# How a nanobody meets a bacterial sulfotransferase

The starting design is a 120-residue nanobody, modelled against a helix and the adjoining loop of a bacterial sulfotransferase family protein.

Target sequence: MPENDEFITIVSGLPRSGTSMMMQALEAGGIPILTDHIRSADVDNPRGYYEFEAVKKTKEDPSWLQQAPGKAVKMIYRLLYDLPEDRNYHVIFMDRPLEEVIASQKKMLERLGKKGGGIPDEAMIKAFEKELAAFDSWISTKKNFSVLHIEHRKMIEQPLEQCRLIADFLDGRVDPQKMAEVVDPTLHRNVKQ

Starting nanobody: QVQLVESGGGLVQPGGSLRLSCAASGFPISDSSMTWVRQAPGKGPEWIAVIYRSGKTFRTDSTKGRFTISRDNAKNTLYLQMTSLKPEDTALYYCAKSNPTYRGGGLYYRGPGTQVTVSS

Predicted structure:
Amino acid sequence: MPENDEFITIVSGLPRSGTSMMMQALEAGGIPILTDHIRSADVDNPRGYYEFEAVKKTKEDPSWLQQAPGKAVKMIYRLLYDLPEDRNYHVIFMDRPLEEVIASQKKMLERLGKKGGGIPDEAMIKAFEKELAAFDSWISTKKNFSVLHIEHRKMIEQPLEQCRLIADFLDGRVDPQKMAEVVDPTLHRNVKQ
Amino acid sequence: QVQLVESGGGLVQPGGSLRLSCAASGFPISDSSMTWVRQAPGKGPEWIAVIYRSGKTFRTDSTKGRFTISRDNAKNTLYLQMTSLKPEDTALYYCAKSNPTYRGGGLYYRGPGTQVTVSS
């Protein structure tokens, strides 16, 4: 294994839980971001600038991890099961009420002209709760994962406080003031040097 | 068992200096990020400075560069060097060990604090 102070930062959670906002904040805080260069030229892509397609094939080809230490990458929670045990991961897990997540996903599908499977919200909530509980149980047994949960609403309402927790979790690799200014620009007055 | 004990506070005139100490036991101070916080009467806690495991530091702008955090790993002791003290710096100062994780619910240990009073 690499030295204990060399880790890969992962922003995770359900889709629509605030992971893109967190990636933007981390980048502003000074941590390098692992993302696709080809996708950065497509400004009409509604998924944003922070996707890295290689993560989707991690089980078959984990070679992208070679360049990942010291950087941050976005991965939905289901992909974390595919990560090898010979590397250290610091996961920032975005929490958002499942009702809000499902509503946001439905709005996105409508904008893209797609229809869901007609599953009632209550059934989807129960399915996600079961999947998240299984994920939490699995990751709690893994010594190479450290997990920090960040509530989406707290990040919006108290960004500097939350960003200080994140900077502590990442061992000072990000500037929490610069992160917080992405979320609340009214904090932007203390840029010196 | 984690224990943090602050010392070095007291009464000081404006413009004076103090060095606060935080003696840690139960863990190597170099294995955790360490923070100074102050709480003035009738106010909420105010974060002052942090030192990370790497030795990198951040500090609040509100003290305008007058306070410097440091540590001595051999003595297992955290420090806050305070200069050009002002009456507005009057507060209870305490150190904190912070290691937030999902499993630990963000364990947070603090000491009882040391009083700093800046008065003419």

The binder's CDR2 loop supplies much of the contact. Its Tyr52 lies against target Ala167, Asp168, Asp171 and Gly172, its Arg53 pairs with target Asp171, its Lys56 hydrogen-bonds to the backbone of target Gly172, and its Phe58 covers the target loop around Pro176. Binder Ser33 and Ser98 hydrogen-bond to target Asp168, while framework Trp47 rests on target Arg164.

Numbering is sequential along each chain rather than by an antibody scheme. Every structure and outcome here is computed, with no binding measurement behind it. Each variant is compared with the reference, the best design so far.

## CDR2 and the target's Asp171

Binder Arg53 meets target Asp171 through packing, a salt bridge and a backbone hydrogen bond. Is R53S likely to hurt the interaction?

Yes, it is predicted to hurt, and the variant has no reliable pose. Serine is short and neutral, so losing the positive charge beside the aspartate is a plausible cause.

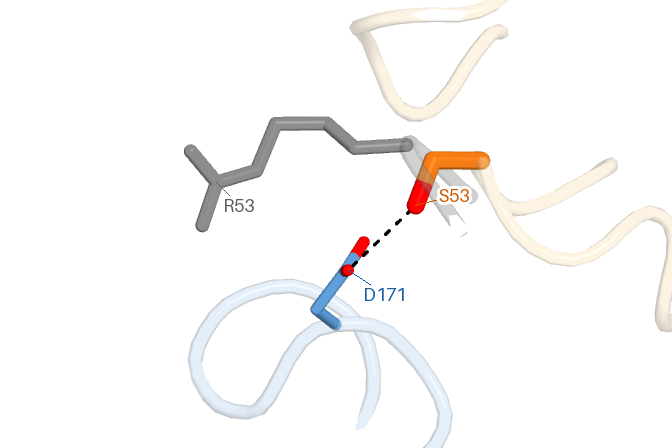
R53S beside target Asp171, with the old side chain gray, the new one orange and the target residue blue. Each close-up shows one of several predicted models, with close polar atoms joined by dashes; the description keeps to bonds found in a majority of the models.

Would swapping the reference for R53E, which reverses the charge facing target Asp171, improve the binder?

No, the prediction is a setback, again without a dependable pose. Glutamate probably repels the aspartate that arginine attracts. The starting design remains the reference.

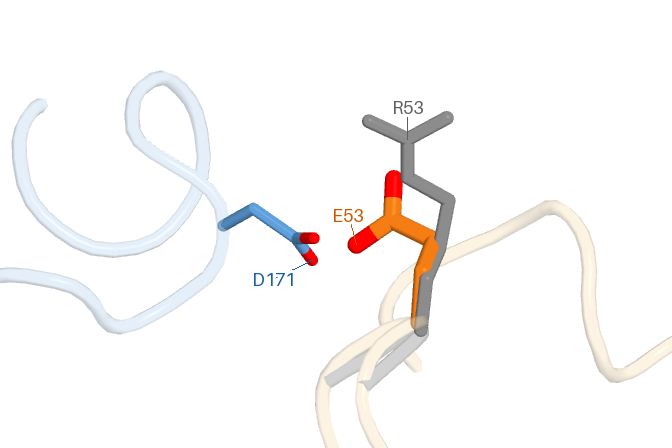
R53E laid onto the reference pose, with target Asp171.

## CDR3 along the helix and strand

Binder Asn99 only grazes target Asp168. Would you expect N99D to loosen the binder's hold?

Yes, the modelled hold loosens, and no clear placement emerges. Aspartate is nearly the same shape as asparagine, which suggests that the trouble is its negative charge near another carboxylate.

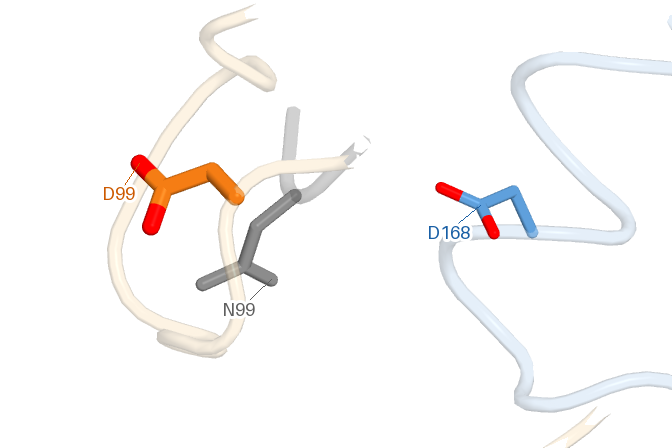
N99D beside target Asp168.

Binder Pro100 makes faint contact with target Phe169. Is the P100F variant a stronger binder?

Yes, it is predicted to be stronger, and it becomes the reference. The new ring lies against target Leu165, Asp168 and Phe169, probably covering nonpolar surface that proline cannot reach. Binder Tyr108 gains a hydrogen bond to target Asp168, although binder Arg53 loses its backbone hydrogen bond to target Asp171.

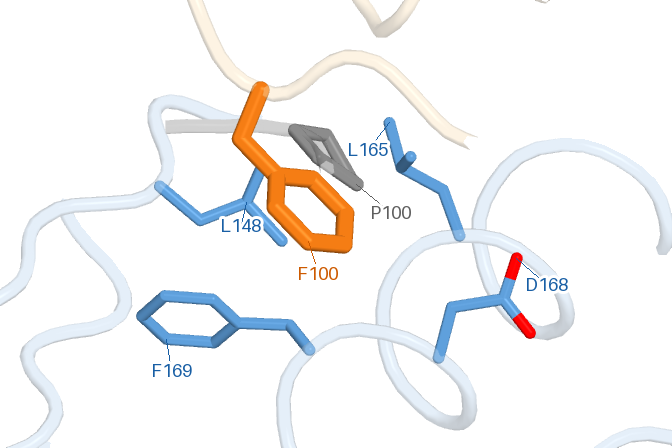
P100F among target Leu148, Leu165, Asp168 and Phe169.

In this reference, binder Arg103 forms salt bridges with target Asp95 and Asp136, and both touches and hydrogen-bonds to target His149. Is R103N likely to harm the interaction?

Yes, the predicted harm is large, and the binder cannot be placed with confidence. Asparagine has neither arginine's charge nor its reach, so it presumably cannot engage those acidic residues in the same way.

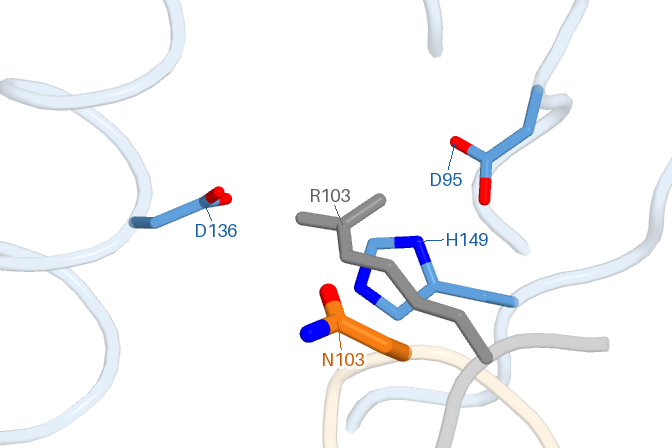
R103N laid onto the reference pose, with target Asp95, Asp136 and His149.

Binder Leu107 has no consistent contact with the target. Would replacing the reference with the L107F variant be an improvement?

Yes, a large predicted improvement, and the reference now carries both P100F and L107F. The new phenylalanine only brushes target Leu165, too little to explain the gain. However, binder Gly104 acquires a backbone-to-backbone hydrogen bond with target His149, so the ring may favor a CDR3 shape that fits against the target's strand.

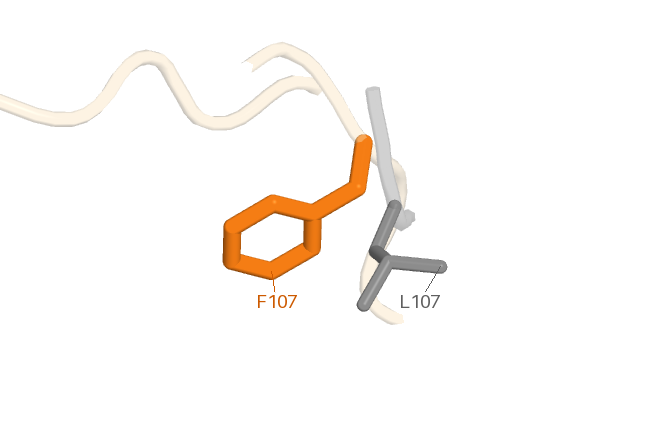
L107F, with no target residue close enough to be drawn.

Binder Gly105 lightly touches target Leu148. Would you expect G105L to weaken the hold?

No, the computed hold is about unchanged, and the reference keeps its glycine. The leucine finds no lasting partner on the target, which may be why its bulk neither helps nor hurts.

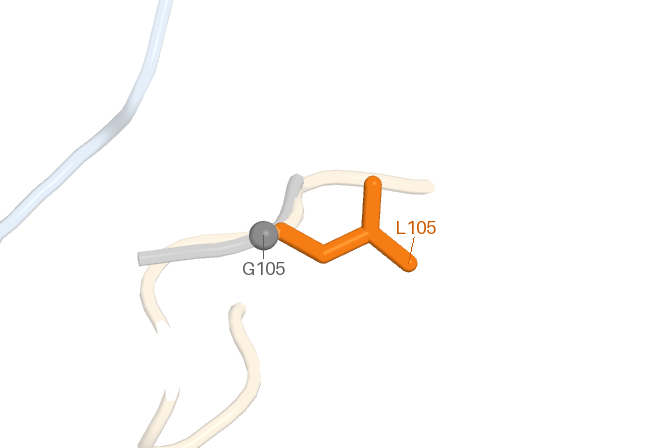
G105L, with no target residue near enough to show.

Binder Gly106 skims target Leu148 and Leu165. Does the G106E variant bind more strongly?

No, it is predicted to be far weaker, with no trustworthy pose. A carboxylate is a poor neighbor for leucines, and the loop may also need glycine's small size or flexibility here.

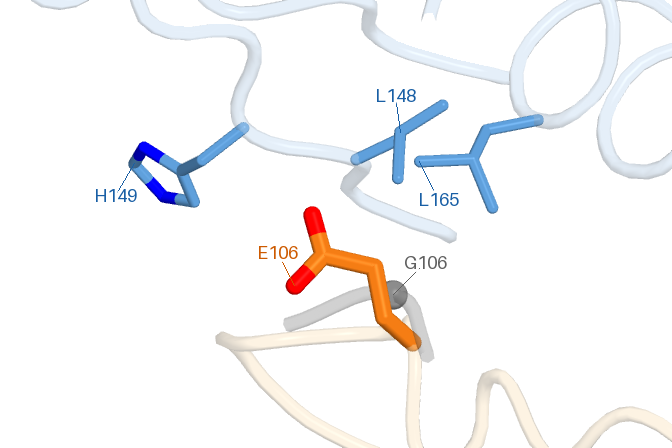
G106E near target Leu148, His149 and Leu165.

Binder Ser98 sits against target Asp168 in the reference. Is S98H likely to damage the interaction?

Yes, the predicted damage is severe. The histidine touches target Leu165 instead. Binder Tyr102 reaches target Ile139 and Val147, and binder Arg53 regains its backbone hydrogen bond. But binder Ser33 leaves target Asp168, and binder Tyr108 loses both target Leu165 and Asp168. The larger ring seems to disturb the fit around the helix.

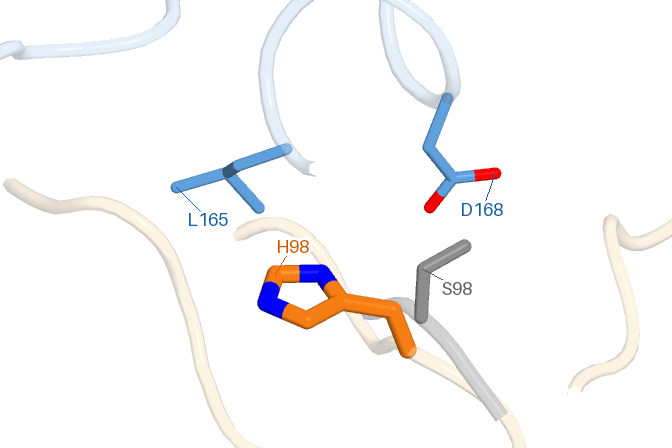
S98H beside target Leu165 and Asp168.

## Around the target's Asp168

Binder Phe100 now contacts target Leu148, Leu165, Asp168 and Phe169, while binder Tyr108 rests on target Leu165 and hydrogen-bonds to target Asp168. Would F100W together with Y108L improve on the reference?

No, the pair is a major predicted setback and yields no settled pose. Tryptophan may be too bulky, and leucine cannot supply tyrosine's side-chain hydrogen bond, but neither mutation can be blamed individually.

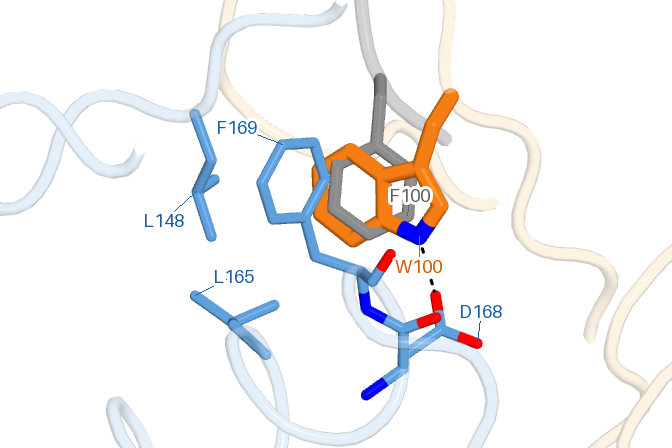
F100W among target Leu148, Leu165, Asp168 and Phe169.

Binder Tyr52 covers target Ala167, Asp168, Asp171 and Gly172, and binder Phe58 leans on target Pro176. Would you expect Y52N with F58L to loosen the hold?

Yes, the modelled hold loosens greatly, leaving the placement uncertain. Both mutations replace broad rings with smaller side chains, probably sacrificing packing, though their separate effects are unknown.

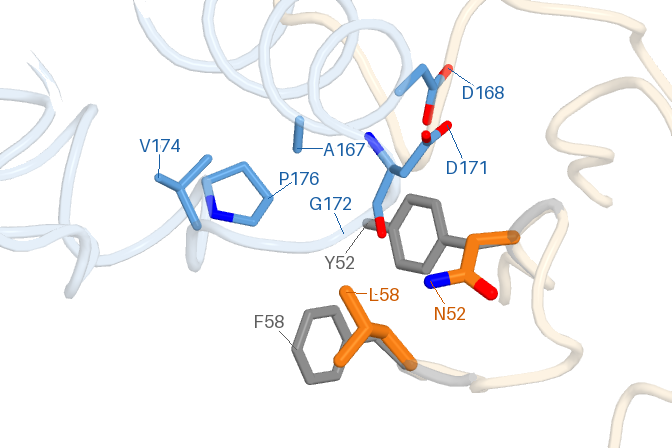
Y52N and F58L laid onto the reference pose, with target Ala167, Asp168, Asp171, Gly172, Val174 and Pro176.

S98N puts an amide where the binder's serine meets target Asp168. Is this variant a stronger binder?

No, it is predicted to be much weaker. The asparagine touches and hydrogen-bonds to target Asp168, and binder Arg53 recovers its backbone hydrogen bond, yet the backbone link between binder Gly104 and target His149 disappears. Taken with S98H, this suggests that a larger side chain here disrupts contacts elsewhere, even when its own chemistry looks suitable.

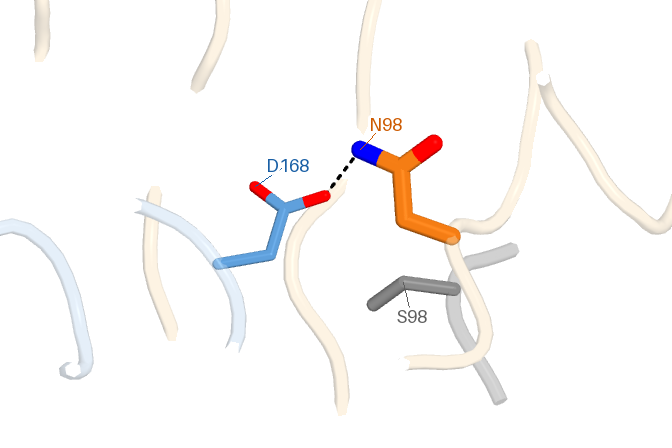
S98N beside target Asp168.

Binder Phe100 lies on the target patch around Phe169, and binder Phe107 just reaches target Leu165. Is F100P combined with F107D likely to hurt?

Yes, it is predicted to hurt badly, and the pose shifts. The proline only grazes target Val147 and Leu148, and the aspartate has no stable contact. Binder Arg53 regains its backbone hydrogen bond and binder Arg103 picks up target Asp136 and His149, but binder Ser98 loses target Asp168 and binder Gly104 loses its bond to the strand. The result fits the earlier gains from each phenylalanine without showing which mutation costs more.

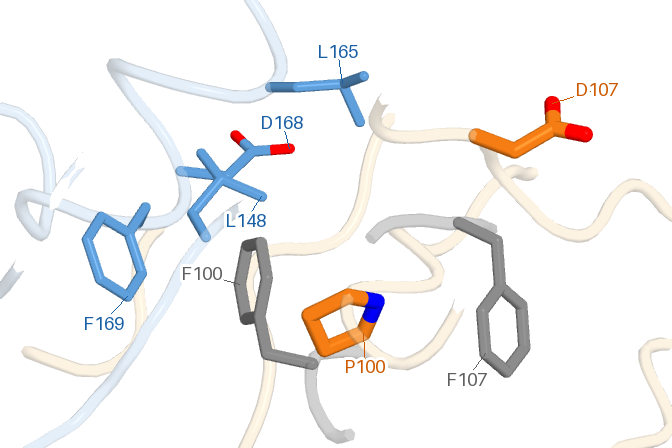
F100P and F107D with target Leu148, Leu165, Asp168 and Phe169.

## CDR2 along the target's loop

Binder Arg53 has a salt bridge to target Asp171 in the reference. Would switching to R53K improve the binder?

No, the prediction is a lateral change, so arginine stays. Binder Lys53 and Ser54 each make a backbone hydrogen bond to target Asp171. Since lysine is tolerated where serine and glutamate are not, a long, positive side chain seems to suit this spot, even without the original salt bridge.

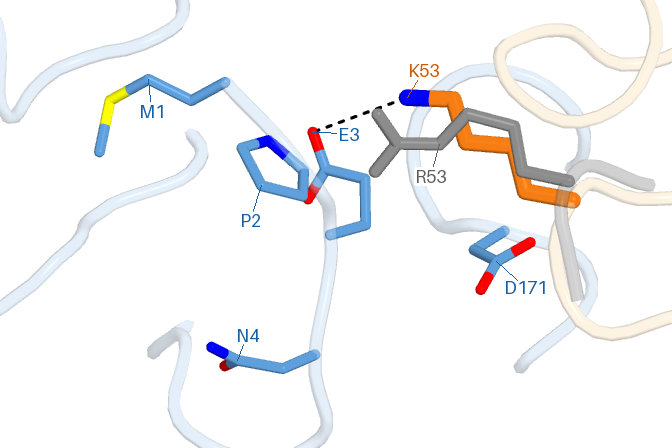
R53K with target Asp171 and the target's Met1, Pro2, Glu3 and Asn4.

Binder Phe58 rests on target Pro176, and binder Tyr102 scarcely meets target Ser140. Would you expect F58W with Y102K to loosen the hold?

No, the predicted hold tightens, and both mutations join the reference. The tryptophan stays against target Pro176 and adds a hydrogen bond to target Asp175, while the lysine makes no regular contact. Tryptophan's ring NH, which phenylalanine lacks, offers a plausible explanation, but the credit belongs to the pair because neither is tested alone.

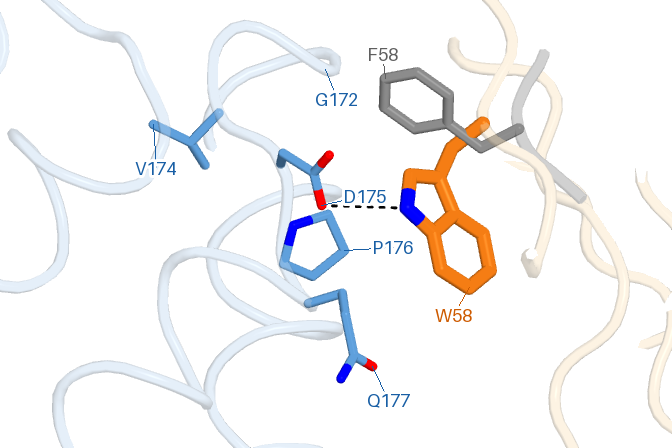
F58W beside target Gly172, Val174, Asp175, Pro176 and Gln177.

## The interface as a whole

The best design carries F58W, P100F, Y102K and L107F. It is predicted to bind far better than the starting nanobody, and its interface is modelled with confidence.

Final nanobody: QVQLVESGGGLVQPGGSLRLSCAASGFPISDSSMTWVRQAPGKGPEWIAVIYRSGKTWRTDSTKGRFTISRDNAKNTLYLQMTSLKPEDTALYYCAKSNFTKRGGGFYYRGPGTQVTVSS

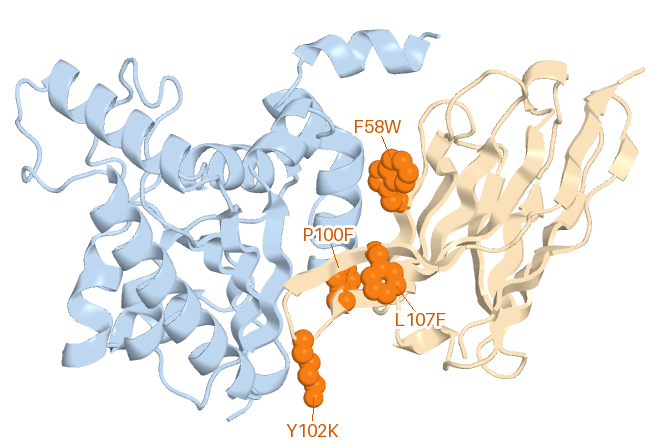
The final complex, with the target pale blue, the binder pale orange and the side chains that differ from the start as orange spheres.

The predictions favor aromatic side chains along the target's helix and loop: binder Tyr52 over target Ala167 and Asp168, binder Trp58 on target Pro176, binder Phe100 against target Leu148 and Phe169, and binder Tyr108 at target Leu165 and Asp168. Phenylalanine is also favored at binder position 107, perhaps by supporting the backbone bond between binder Gly104 and target His149.

Elsewhere on the binder, they favor arginine or lysine at 53, a small serine at 98 and glycine at 106. Arginine fares much better than asparagine at 103, although its salt bridges are not among the final design's main contacts. The changes to avoid are acidic side chains at binder positions 53, 99 and 106, extra bulk at 98, and, judging from the paired mutations, trading the interface rings for smaller side chains.